The site on this target, an SgcJ/EcaC family oxidoreductase from an Acidobacteriota bacterium, mixes oily and aromatic side chains with polar and charged ones. A binder has to cover the first kind while leaving the second either in water or paired with a suitable partner. The candidate here is a helical minibinder of 84 residues.

Target sequence: MKRHLMTMTVLFFLGCSVSYGQNNSAKTEDEKAIRANVEQMVKGWNAKSGAEFAQPFAEDSDYVVINGMYIKGRADIAKGHQQIFDTFYKGFDIAVTVEQIRFLRHDVAIVHGLGERFPKTDRNQPTKSRITLVMFKKNGKWKIAAFQNTEIQTPGGK

Starting binder: DIAEKFRERLNLDALNASDDRDKLQRLYEDFEEFLEEEGIDIADLPSFDTNPDNRGLRRYYDELIDYMMQAFFNNLARERRRRQ

A model of the two together, with the target as the first chain:
Amino acid sequence: MKRHLMTMTVLFFLGCSVSYGQNNSAKTEDEKAIRANVEQMVKGWNAKSGAEFAQPFAEDSDYVVINGMYIKGRADIAKGHQQIFDTFYKGFDIAVTVEQIRFLRHDVAIVHGLGERFPKTDRNQPTKSRITLVMFKKNGKWKIAAFQNTEIQTPGGK
Amino acid sequence: DIAEKFRERLNLDALNASDDRDKLQRLYEDFEEFLEEEGIDIADLPSFDTNPDNRGLRRYYDELIDYMMQAFFNNLARERRRRQ
């Protein structure tokens, strides 16, 4: 009694999904634009320019300040940051490391980052924060819809 | 000692009573002037806190920043509501 194990392997025709390359190229360009928005924020902050810092934000964006205060809109984000750059942050710089970009939709992304703020003269003991941004694509452009950071409470946090 | 000098210069009651942006800006300018007179770089204040003798100065700095942030952003929110 010989059983031929002729596995009726159902040949799946799922190999017709040839559009993956196009989707990957579109995501790569989207990720570049998302990272460029973070880079523009950092550039504006380190130039002490509220307008340059706020440039990638949507006109009606939501911004939560590190102390929990809420700001609505790009214009007020720019104005508020200009005031802190002119006062108690003029001697500081920041860095932001993008750790994850998670697409909820093709045109909506959550971005997680590690923020560091340090004196221009001594980068060895930064104040660290966890940054969450929501970004969306409109008319071919990615913009920041929401921003929040939370200070990491242990000195030298990871 | 430096913390005592700073407490004598800074009027915390004026900070608590004020959300006037121009008044808080003036208080910060007075604080910045104090730091210059004492030879303290404002960028060094966070590292300054590791010295127990300077705990009072760091506390006033943190309070001033928090009051100024609250005043700045409360005024922006108030101005936005007026503009509709």
């Amino acid at each position: 009694m010989k059983r031929h194990l002729m596995t009726m392997t159902v040949l799946f025709f799922l190999g017709c999904s040839v559009s993956y390359g196009q989707n990957n190229s579109a995501k790569t360009e989207d990720e570049k634009a998302i990272r460029a928005n973070v880079e523009q924020m950092v550039k504006g902050w380190n130039a002490k320019s509220g307008a340059e810092f706020a440039q990638p934000f949507a006109e009606d964006s939501d911004y939560v300040v590190i102390n929990g205060m809420y700001i609505k809109g790009r214009a007020d984000i720019a104005k508020g940051h200009q005031q802190i750059f002119d006062t108690f942050y003029k001697g500081f710089d920041i860095a932001v490391t993008v750790e994850q970009i998670r697409f909820l939709r093709h045109d909506v992304a959550i971005v997680h980052g590690l923020g560091e703020r340090f004196p221009k003269t001594d980068r060895n003991q930064p104040t660290k924060s966890r940054i969450t941004l929501v970004m969306f694509k409109k008319n071919g452009k990615w913009k920041i819809a929401a921003f929040q950071n939370t200070e990491i409470q242990t000195p030298g946090g990871k | 000692d430096i913390a005592e000098k700073f407490r004598e210069r800074l009027n915390l009651d004026a900070l608590n009573a004020s959300d006037d942006r121009d008044k808080l800006q003036r208080l910060y300018e007075d604080f910045e002037e104090f730091l210059e007179e004492e030879g303290i770089d404002i960028a060094d204040l966070p590292s300054f806190d590791t010295n127990p003798d300077n705990r009072g100065l760091r506390r006033y700095y943190d309070e001033l920043i928090d009051y100024m942030m609250q005043a700045f952003f409360n005024n922006l929110a108030r101005e936005r509501r007026r503009r509709q």

All structures are models, and computation alone decides whether a mutation strengthens binding, weakens it or leaves it unchanged. Each mutant is built from the best design so far and compared with it. Residues belong to the binder unless marked as the target's.

## Glutamate at 65

What does I65E do in helix 5, the binder's long C-terminal helix? It comes out behind in the prediction. A branched hydrocarbon becomes an acid, but neither this mutant nor the starting design can be placed reliably on the target, so contacts cannot explain the loss.

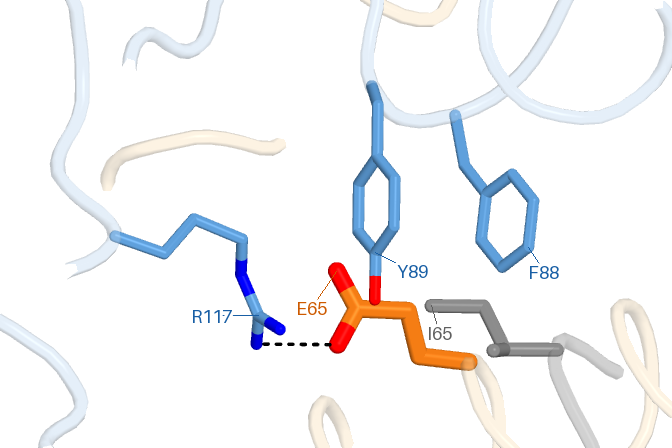
I65E, with the old side chain in gray, the new one in orange and target F88, Y89 and R117 in blue. These views use one predicted model apiece and draw its polar contacts as dashes; the text follows the consensus of the predictions, so the two can differ.

## Tryptophan at 28

How does Y28W, in helix 3, fare? Computed binding goes down, and the tyrosine stays. Tryptophan has a larger ring system and no hydroxyl, but without a dependable model of the complex, it is unclear which difference matters.

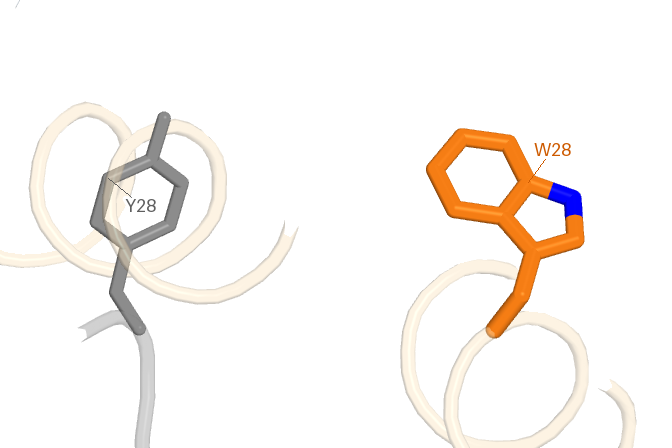
Y28W, with the old binder laid onto the new pose and no target residue near enough to draw.

## Arginine at 68

What follows from M68R in helix 5? The mutant underperforms in silico. A flexible, nonpolar side chain gives way to a positively charged one, and the binder's placement remains uncertain.

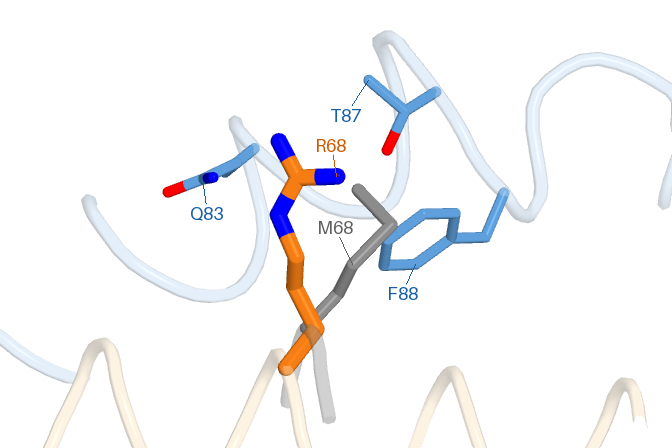
M68R with target Q83, T87 and F88.

## Histidine at 21, tyrosine at 76

How do R21H in helix 3 and L76Y in helix 5 work together? The pair gives a predicted loss, and both are dropped. Each replaces an open chain with a ring, but there are no trustworthy contacts to compare, and neither mutation can be blamed individually.

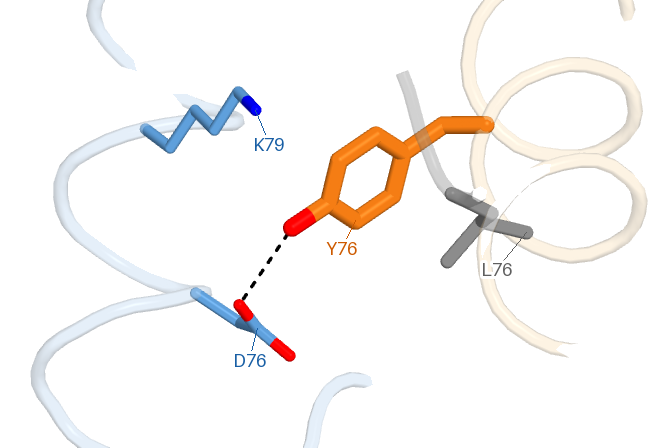
L76Y with target D76 and K79, the old binder superimposed on the new pose.

## Proline at 73

What is the effect of F73P in helix 5? The modelled interaction gets weaker. Proline removes an aromatic ring and lacks the backbone NH that a helix uses for hydrogen bonding. Either could be costly, though the complex is too poorly defined to tell.

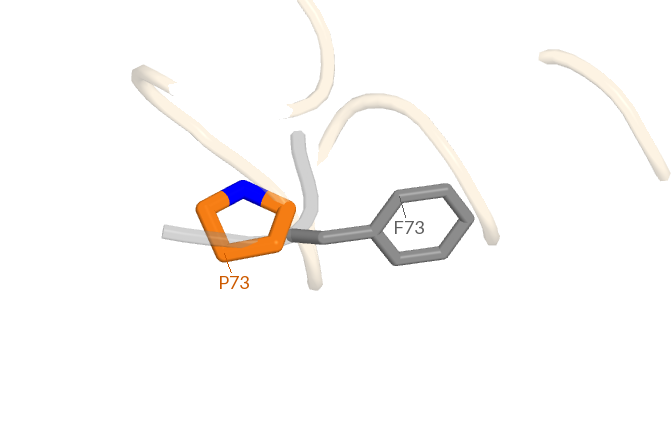
F73P, with the old binder overlaid on the new pose and no target residue within drawing range.

## Serine at 68

Does M68S, which puts a small polar residue in helix 5, help or hurt? It comes out behind in the prediction. Serine gives up most of methionine's nonpolar surface, and the binder still has no clear position on the target.

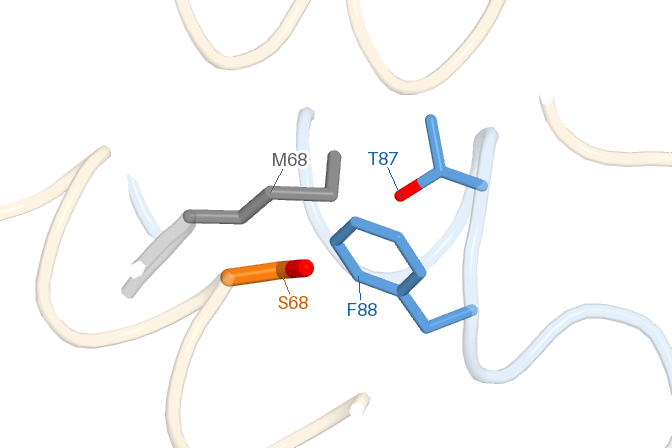
M68S with target T87 and F88.

## Lysine at 68

What about M68K at the same position? Computed binding falls, leaving the starting design in place. Once more, no reliable contacts are available. Since arginine, serine and lysine differ in size and charge yet all trail methionine, a reasonable inference is that this position prefers a nonpolar side chain.

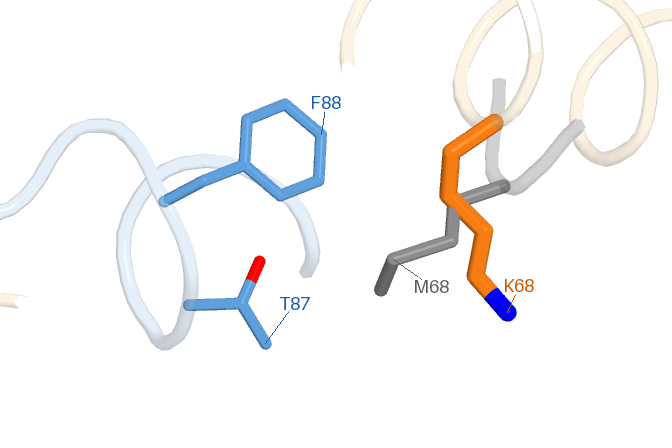
M68K with target T87 and F88.

## Asparagine at 70

What happens when Q70N shortens a helix 5 side chain by one carbon? The result is a predicted gain, and N70 is carried forward. The binder now takes a well-defined position in the model, with N70 hydrogen bonding to N67 in a target loop. The shorter side chain may hold its amide at a better distance, although there is no dependable view of the glutamine for comparison.

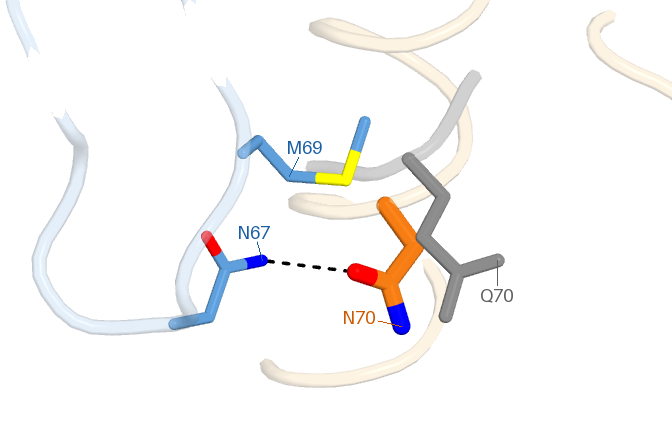
Q70N with target N67 and M69.

## Tryptophan at 28, arginine at 65

How does the N70 design respond to Y28W and I65R together? The modelled interaction gets stronger, and both mutations are kept.

Beforehand, Y28 lies against target T87 and F88 and hydrogen bonds to the backbone of that threonine, while I65 touches target F88. Afterwards the binder shifts, W28 has no lasting contact, and R65 rests against both F88 and Y89 of the target. L27 moves onto target T87 and F88, and E32 loses its salt bridge to target K90.

Arginine's long chain and flat, charged tip can suit aromatic rings, which may offset its closeness to the positive target R117. This mutant alone cannot assign the gain to either mutation.

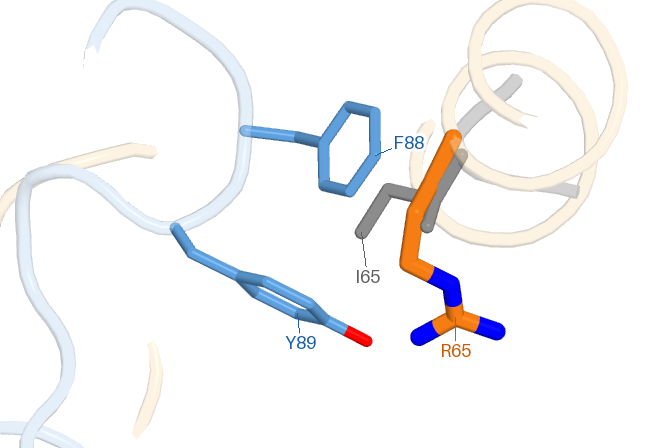
I65R with target F88 and Y89.

## Isoleucine at 4, glutamine at 72

What comes of pairing E4I in helix 1 with F72Q in helix 5? The mutant underperforms in silico and is set aside. Position 4 has no persistent contact with the target in either form. F72 lies across target Q83, I84 and F88, whereas Q72 keeps only the contact with target Q83.

The binder also moves: W28 replaces L27 against target T87 and F88, and E32 regains its salt bridge to target K90. Lost nonpolar packing at 72 is a plausible cause, but an effect of E4I cannot be excluded.

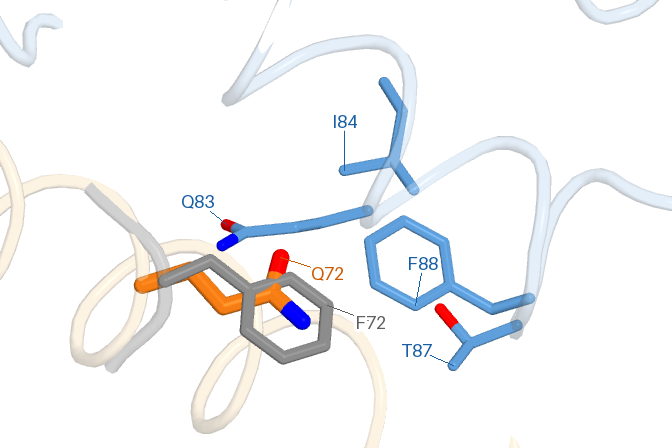
F72Q with target Q83, I84, T87 and F88.

## Isoleucine at 65

What if R65I restores the original residue while W28 and N70 remain? Computed binding drops sharply, so R65 stays. With arginine, this position packs against target F88 and Y89, and with isoleucine the binder has no reliable placement at all.

This isolates R65 as important when W28 is present. Simple charge matching does not explain it, since target R117 is nearby and glutamate fares poorly in the starting design. Reach and a favorable fit to the aromatic rings seem more likely.

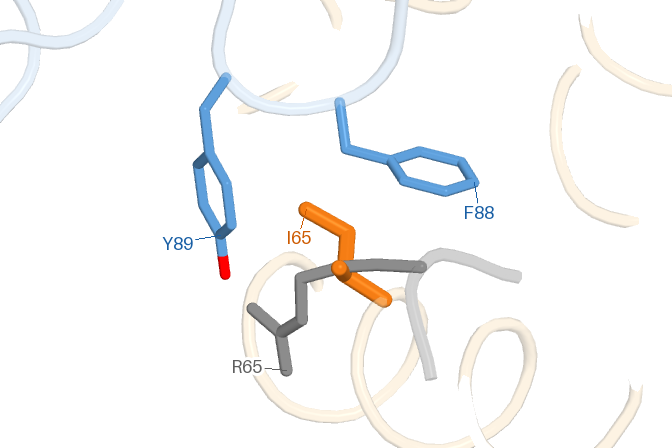
R65I with target F88 and Y89.

## Tyrosine at 83

How does R83Y, near the binder's C terminus, turn out? It brings a large predicted loss and is discarded. R83 forms a salt bridge with D76 in a target helix. Tyrosine has no positive charge to offer, and the mutant's position on the target becomes uncertain. The charge pair may therefore anchor this end of helix 5.

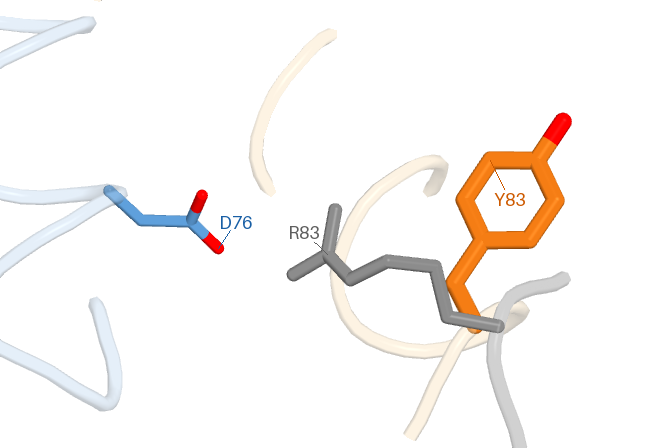
R83Y with target D76, the mutant laid onto the earlier design's pose.

## Tyrosine at 25

What does Q25Y do in helix 3? It comes out ahead in the prediction and becomes the best design so far. Q25 makes no sustained contact, whereas Y25 leans on target T87, whose methyl group offers a ring some nonpolar surface.

The binder shifts as well, with W28 taking over from L27 on target T87 and F88, and E32 pairing with target K90. Those same exchanges occur in the losing E4I and F72Q mutant, so they do not guarantee a gain. Here the benefit may come from adding the tyrosine contact while keeping F72.

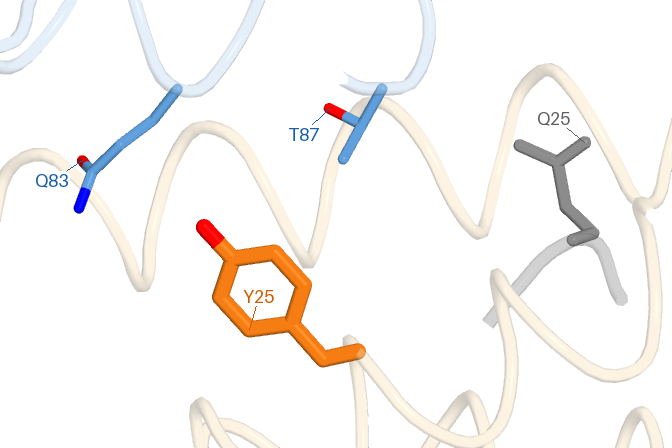
Q25Y with target Q83 and T87, the old binder overlaid on the new pose.

## Histidine at 72

What is the result of exchanging rings with F72H? The modelled interaction weakens, and phenylalanine is retained. Like glutamine, histidine stays against target Q83 but loses target I84 and F88. With no second mutation involved, the loss belongs to position 72. Both replacements suggest that this patch wants a large nonpolar face, which histidine's smaller, polar ring does not supply.

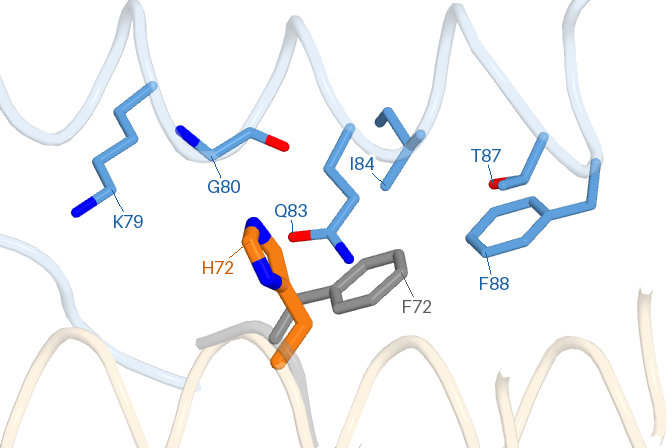
F72H with target residues including Q83, I84, T87 and F88.

## Alanine at 42

How does trimming a helix 4 side chain with I42A affect the design? The mutant comes out far behind in the prediction, so I42 stays. The isoleucine only grazes target F88 and G91, and alanine makes no stable contact, a difference that seems too small to explain the result.

Elsewhere, however, Y61 loses its packing against target F88 and F92, and R83 ends up near the like-charged target K79. I42 may act mainly as a support that holds other binder residues in position.

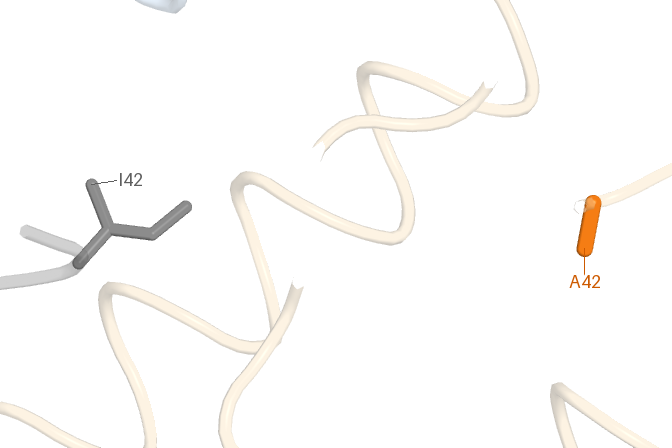
I42A, with the old binder superimposed on the new pose and no target residue close enough to show.

## Valine at 46

What does P46V change in helix 4? Computed binding goes up, and the mutation is kept. Valine sits against target F92 and P119, just as proline does. The new contacts arise elsewhere, between Y25 and target D86 and between F48 and target Q125. Removing proline's backbone constraint may let the binder settle more closely while preserving a small nonpolar contact.

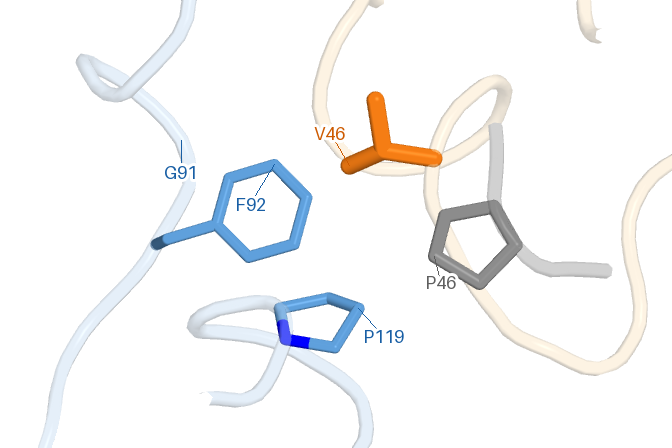
P46V with target G91, F92 and P119.

## The resulting design

The best design overall carries Q25Y, Y28W, P46V, I65R and Q70N. It far outperforms the starting design in silico, and its interface is predicted with confidence.

Final binder: DIAEKFRERLNLDALNASDDRDKLYRLWEDFEEFLEEEGIDIADLVSFDTNPDNRGLRRYYDELRDYMMNAFFNNLARERRRRQ

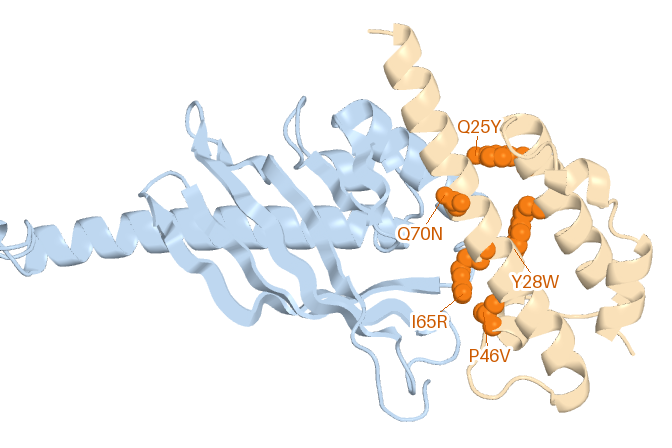
The whole final complex, with the target in pale blue, the binder in pale orange and the side chains that differ from the start as orange spheres.

## What the target wants

The predictions favor a binder that surrounds the target's T87, F88 and Y89 loop with rings and long side chains. Helix 3 supplies W28 and Y25, the latter also hydrogen bonding to target D86. Helix 5 supplies Y61, R65, M68, M69 and F72. Single mutations give the clearest support for tyrosine at 25, arginine at 65 and phenylalanine at 72. The separate value of W28 remains unproven.

Beside this center, F73 covers a largely nonpolar target patch that includes V65, M69, I71 and I84, and a small branched residue at 46 suits target F92 and P119. Complementary charges complete the modelled interface: R83 with target D76, E79 with target K79, and E32 with target K90. Of these, only R83 is tested by mutation. Asparagine is favored over glutamine at 70, although its early hydrogen bond is not among the final contacts.

The predictions argue against polar or charged replacements at 68, polar ones at 72, proline at 73, glutamate or a return to isoleucine at 65, and giving up the positive charge at 83. They also favor keeping the bulk of I42, even though it makes so little direct contact with the target.